The binder covered a mostly helical surface of a DUF2019 domain-containing protein from Gammaproteobacteria. A largely nonpolar patch of valine, isoleucine, threonine and proline lay beside a histidine, a cluster of glutamates bordered it, and a phenylalanine and an arginine marked the far end.

Target sequence: MKKYDKVNEVNELHSKAMEIAQSAFVARIQGELDKVKQLSLKAYEYEREAAMRLLNDYDIEPTRSVLFRSAASLALNFEDYREAEKMIALGLLGNPPAEILEELTELFISNIPVQPTKSISISLSQHRCSPVFPLAAVSVG

The starting design, a 67-residue minibinder: MSVEEAGVYLGFYKSMKEFSIIEDQERLDYSTDLSEAQREHIRRMIARKKRNLARYIREYEEFKAAN

Here is the predicted structure of the unmutated complex.
């Protein structure tokens, strides 16, 4: 009977986060940038907690890494790059399937300063860092 | 893992992936500073995400049918 308490708790937190994230998306289409940040922060708080419930459940993939990836994206929407980096790192810590590993890596490279020894183009990107989230380009349909 | 539990986990994957696809499509529709190479990369990402979601749904249905 207690087996489903954790799954149900995670599901309730995640569902709330996604409901709020949809509202943030609508606000972004309407050009209400402060509202986007406020709602994304609120959604992040629920999504982070859902993800943290699975922190040590390395066998529950892709769900574990998906939740951390989702939390990282929400943190980027309210421009808290330190929280986004933390969520990415926690997702990478487990056993993310290759597709989610790739998405976590892309989020990190595109949005978080990276100090790798392997890539000249990453160094150039870091030197000329440009935010790529064009919130002002959204039009309301 | 029970069928019921697997269905909940499919829900997490589906909602995240659908949201990610919508975000990528928004970048294609509304961004004004993307090169054609960047646009093609985003199109490939969207297609891959859609294929992966369809595959995960199919794997769930197979698991459900077997249990």

All structures and outcomes described here were computed, and none has been tested in the laboratory.

The binder's first helix made most of the contacts, running from Val8 and Tyr9 near the target's Val7 to Glu26 near its Phe25 and Arg28. The second helix reached the target's Glu99 and Glu102. Each variant carried one binder mutation and was compared with its parent, the best design up to that point.

The first variant, R48Y, replaced a second-helix arginine that formed a salt bridge with the target's Glu102. The mutation was predicted to be deleterious, and the binder could not be placed reliably. Tyrosine has no positive charge, so this parent may have missed the ion pair, or a rigid ring may have fitted poorly.

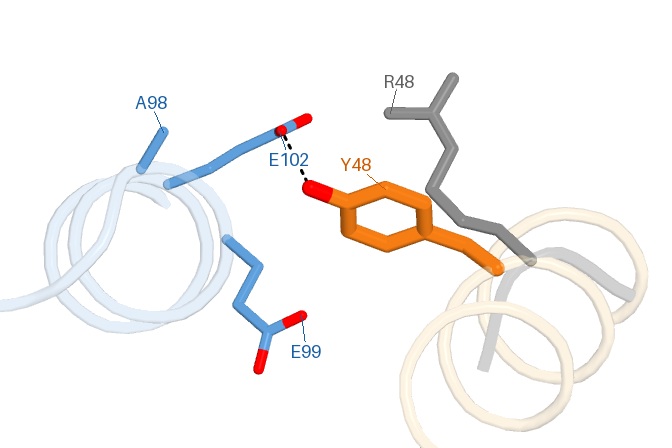
R48Y near target Ala98, Glu99 and Glu102, with the old side chain gray, the new one orange and target residues blue. Only one of the repeated predictions is pictured each time, with dashes for its possible hydrogen bonds; a bond that most other predictions lack is treated as absent in the text.

Y13K changed a first-helix tyrosine that lay against the target's Pro62, Val66 and Glu99 and hydrogen-bonded to that glutamate. Predicted binding was weaker, with no dependable arrangement of the complex. Lysine could in principle pair with Glu99, but its flexible chain was probably a poor substitute for a ring holding a hydroxyl in place.

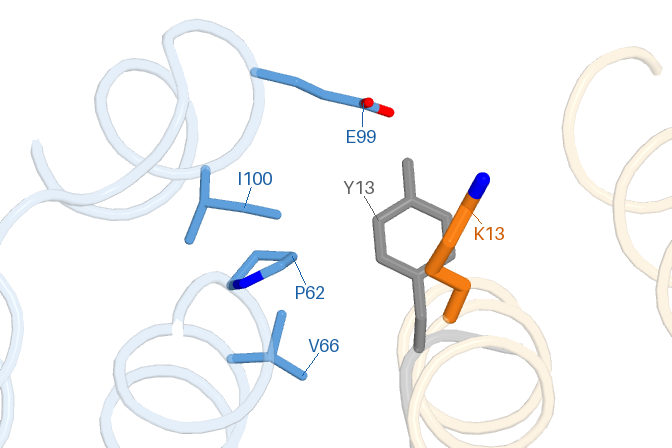
Y13K with the target's Pro62, Val66, Glu99 and Ile100.

R48H exchanged the arginine paired with the target's Glu102 for histidine. The predicted effect was negative, and the binder's position was uncertain. Histidine is shorter than arginine and mostly uncharged at neutral pH, so it plausibly shared the drawbacks of tyrosine here.

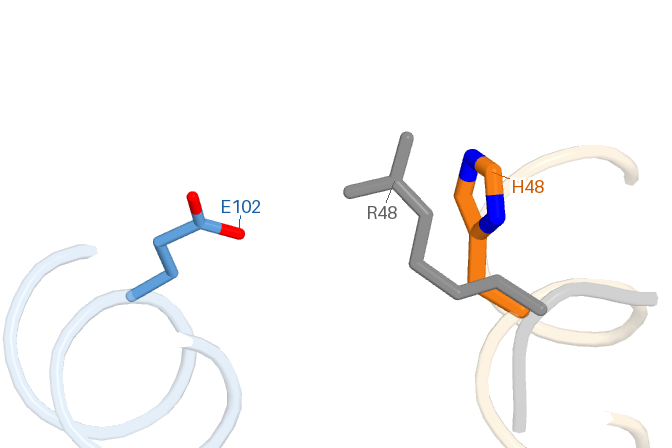
R48H beside the target's Glu102.

E26D shortened a first-helix glutamate that touched the target's Phe25 and Arg28 and formed a salt bridge with the latter. This was predicted to be neutral, and the parent was retained. Aspartate kept both the packing and the salt bridge with Arg28 but let go of Phe25, while the binder's Tyr56 lost contact with target Pro62. Preserving the negative charge was apparently enough.

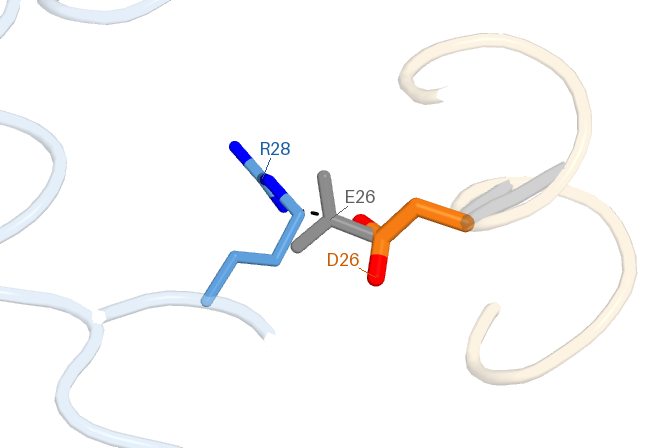
E26D and the target's Arg28, with the old binder laid onto the new pose.

E26K reversed the charge of the same glutamate next to the target's Phe25 and Arg28. The modelled interaction got weaker, and no trustworthy contacts could be read. Set beside the aspartate result, this suggested repulsion between the new lysine and Arg28.

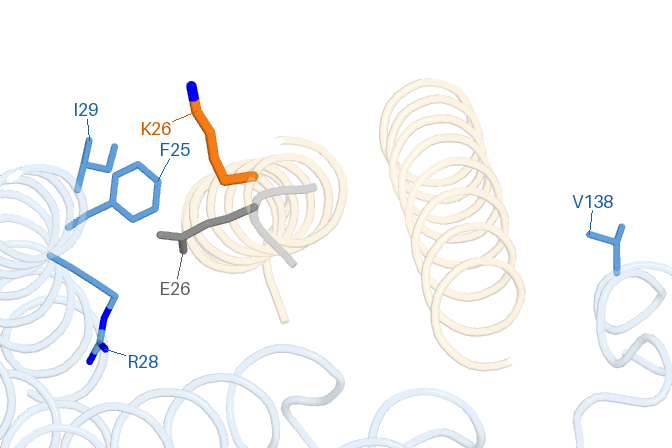
E26K with target Phe25, Arg28, Ile29 and Val138.

Y13A cut the tyrosine facing the target's Pro62, Val66 and Glu99 back to a methyl group. The mutation was predicted to be harmful. No well-defined complex emerged, but alanine presumably could neither cover the nonpolar pair nor offer a hydrogen bond to the glutamate.

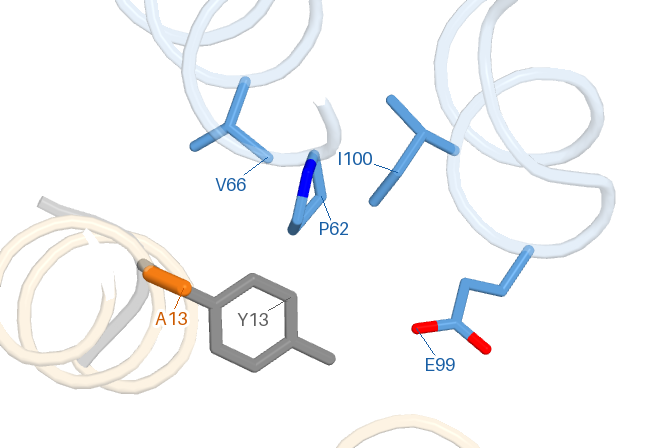
Y13A opposite target Pro62, Val66, Glu99 and Ile100.

On the second helix, R55E replaced an arginine that formed a salt bridge with the target's Glu99. Weaker binding was predicted, and the binder's placement was unreliable. The likely cause was a new negative charge facing an already acidic part of the target, turning attraction into repulsion.

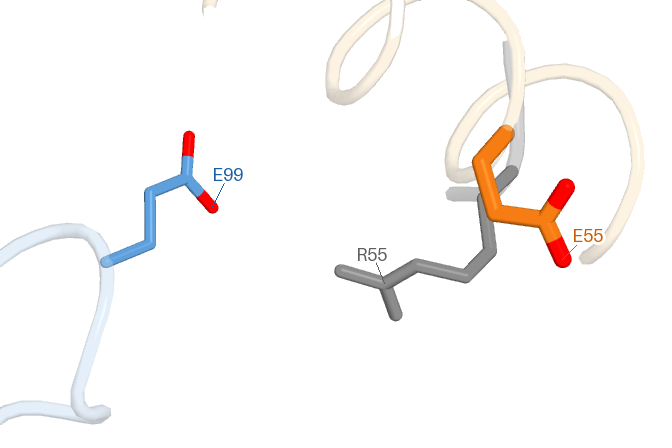
R55E beside the target's Glu99.

Y13F removed only the hydroxyl from the tyrosine that contacted target Pro62 and Val66 and hydrogen-bonded to Glu99. The predicted effect was negative, leaving the geometry of the complex in doubt. Because phenylalanine keeps the ring, this variant pointed to the hydroxyl, and probably its bond to Glu99, as important to the parent.

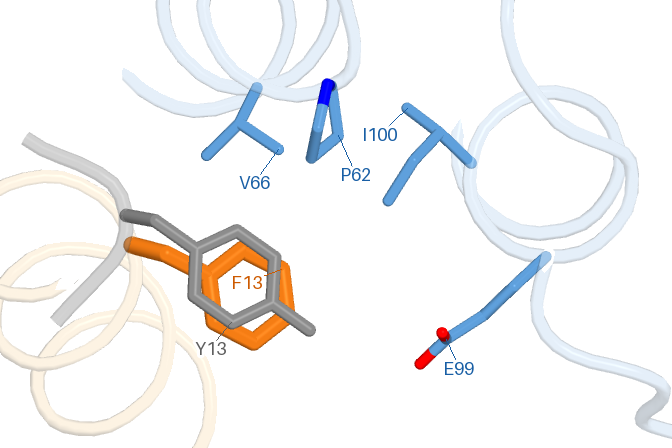
Y13F with target Pro62, Val66, Glu99 and Ile100.

One helical turn further along, K17A replaced a lysine that formed salt bridges with both Glu99 and Glu103 of the target. It was predicted to be deleterious, and no convincing binding mode was found. Alanine can pair with neither glutamate, so the binder likely lost an electrostatic hold on the acidic cluster.

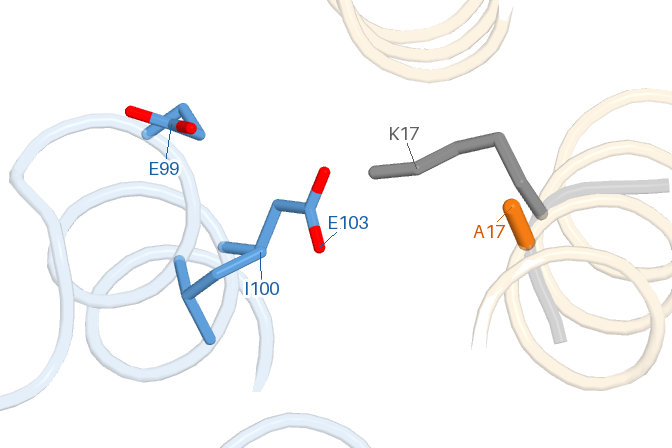
K17A near the target's Glu99, Ile100 and Glu103.

S15F put phenylalanine in place of a first-helix serine that hydrogen-bonded to the target's His14. The modelled interaction weakened. The structure was too uncertain to show why, though both the loss of the hydroxyl and crowding by a large ring were plausible.

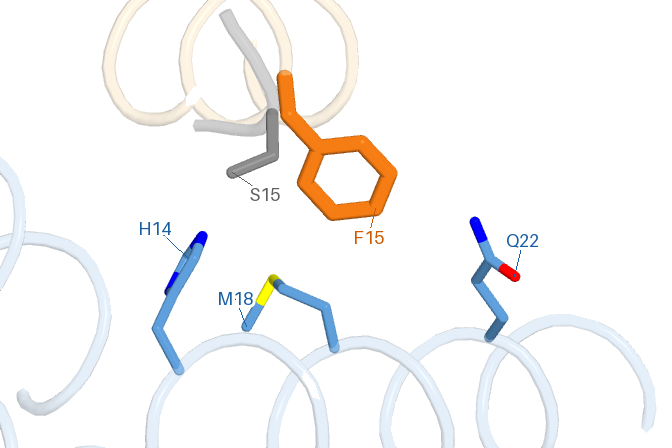
S15F with the target's His14, Met18 and Gln22.

F12I altered a first-helix phenylalanine that rested on the target's Val10, Asn11, His14 and Thr63. Predicted binding was far stronger, and this variant became the parent. Isoleucine kept all four partners and added target Leu67. The binder's Tyr9 gained contact with target Leu54 and a backbone hydrogen bond with Thr63, while binder Met16 traded target Arg69 for His14. Two polar links disappeared: the hydrogen bond from binder Ser20 to target Arg69, and the salt bridge from binder Glu26 to target Arg28. The smaller, branched side chain probably fitted this nonpolar patch better than a flat ring and let the helix settle against it.

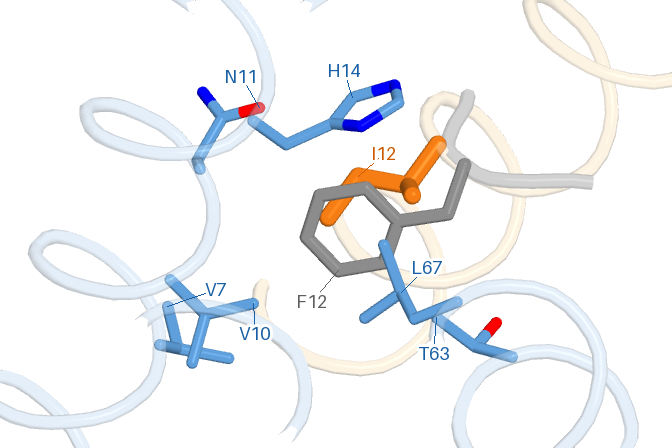
F12I among target Val7, Val10, Asn11, His14, Thr63 and Leu67.

With Ile12 in place, I22Q changed a first-helix isoleucine that only grazed the target's Phe25. The mutation was predicted to be harmless but brought no advantage, so it was not carried forward. Glutamine made fuller contact with Phe25, which suggested that a little more packing at this spot counted for little.

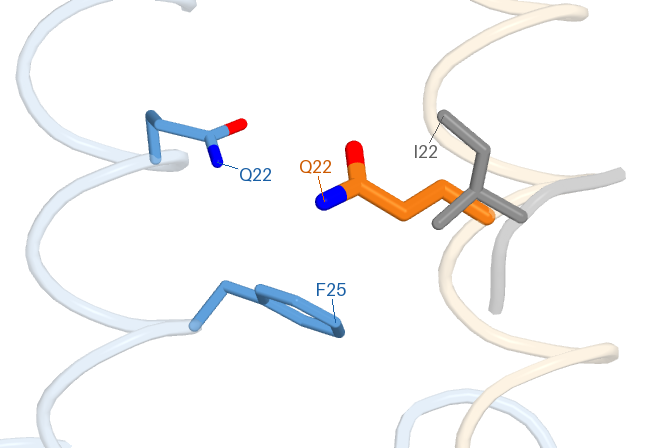
Binder mutation I22Q with the target's own Gln22 and Phe25.

M16A trimmed a methionine in the middle of the first helix that contacted the target's His14, Val66, Leu67 and Ser70. It was predicted to be beneficial and joined F12I in the new parent. Alanine touched only Val66, but the target's His14 gained a backbone hydrogen bond with binder Ile12 and packing from binder Ser15. Further out, binder Tyr30 reached target Ile29, and binder Glu5 left target Val7. Despite its many contacts, methionine may have propped the helix away from the surface, whereas the small, helix-favoring alanine let its neighbors approach.

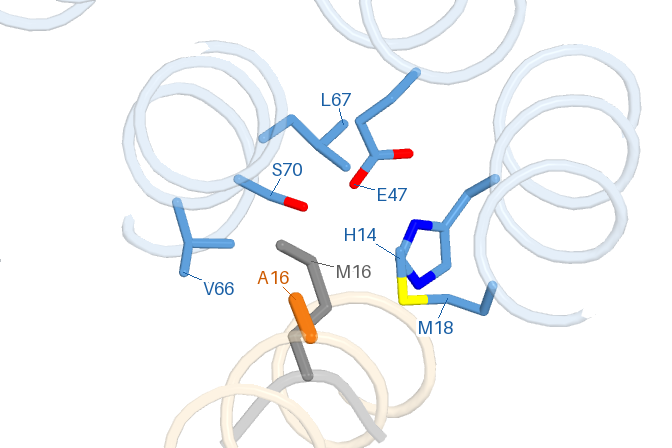
M16A with target His14, Met18, Glu47, Val66, Leu67 and Ser70.

R48N replaced the second-helix arginine, which in this parent made only glancing contact with the target's Glu102. Predicted binding was about the same, and the parent stood. Asparagine found no consistent partner, and the binder's Asn52 lost its hydrogen bond to target Glu99. The contrast with tyrosine and histidine could mean that the improved interface no longer relied on Arg48, or that rings suited the position badly. Since both parent and substitution differed, the two explanations could not be separated.

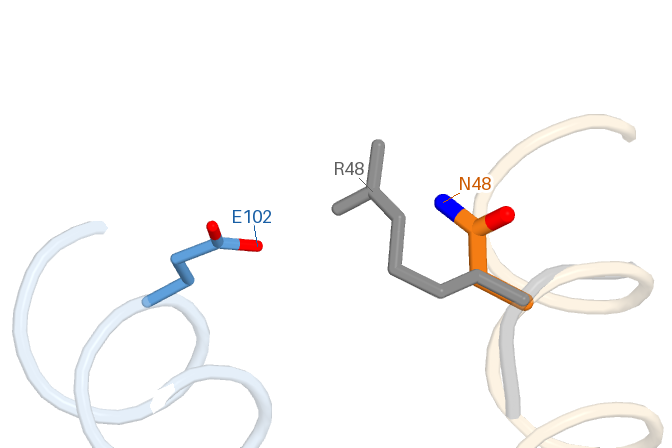
R48N beside the target's Glu102.

S20A removed the hydroxyl from a first-helix serine that brushed the target's Arg69. The predicted effect was neutral, and the mutation was not kept. Alanine touched Arg69 just as lightly. New contacts joined binder Tyr13 to target Glu99 and binder Glu26 to target Arg28, and binder Glu23 hydrogen-bonded to target Ser73, all without a net benefit. With its own hydrogen bond already gone, the serine probably had little to lose.

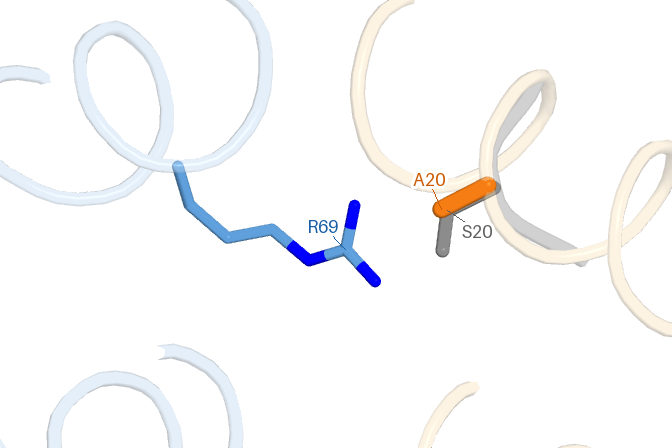
S20A beside the target's Arg69.

I22Q was then made in the parent carrying both Ile12 and Ala16, where the binder's Ile22 sat against the target's Phe25. The modelled interaction was essentially unchanged, and isoleucine stayed. This time glutamine held no stable contact, while binder Phe19 reached target Leu74 and binder Glu23 hydrogen-bonded to target Ser73. Neutral results in two parents, one with contact gained and one with contact lost, suggested that binder position 22 contributed little.

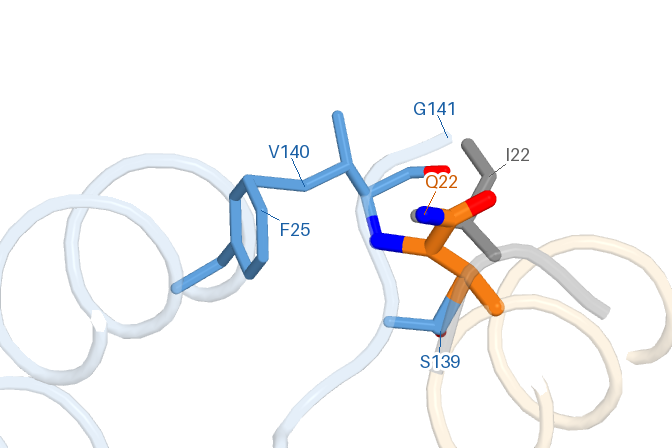
I22Q with the target's Phe25, Ser139, Val140 and Gly141.

The best design overall carried F12I and M16A. Its interface was modelled with confidence, and its predicted binding was far stronger than that of the starting design.

Final sequence: MSVEEAGVYLGIYKSAKEFSIIEDQERLDYSTDLSEAQREHIRRMIARKKRNLARYIREYEEFKAAN

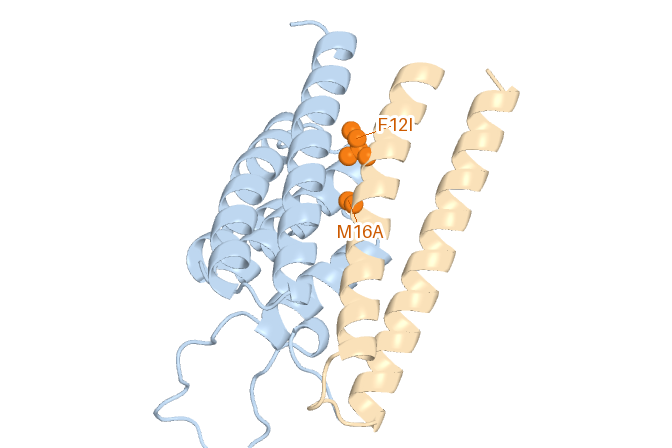
The whole final complex, with the target pale blue, the binder pale orange and the side chains changed by F12I and M16A as orange spheres.

The predictions favored a first helix that fitted closely against the target's His14, Thr63, Val66 and Leu67. On the binder, that meant branched, aliphatic isoleucine rather than phenylalanine at position 12, small alanine rather than methionine at 16, and a small hydrogen-bonding residue at 15. Binder Val8, Tyr9 and Phe19 supplied further packing, though they were never varied. Facing the target's Glu99 and Glu103, the predictions favored tyrosine with its hydroxyl at binder position 13 and a positive side chain at 17.

The changes to avoid, all tested only in the starting design, were replacing binder Tyr13, removing the charge at 17, placing a ring at 15 or 48, and setting like charges face to face, with an acid at 55 near target Glu99 or a base at 26 near target Arg28. Aspartate was tolerated at binder position 26, as were alanine at 20, glutamine at 22 and asparagine at 48 in the best design. Across the series, the fit of the central side chains appeared to matter more to predicted binding than their size or how many target residues each one touched.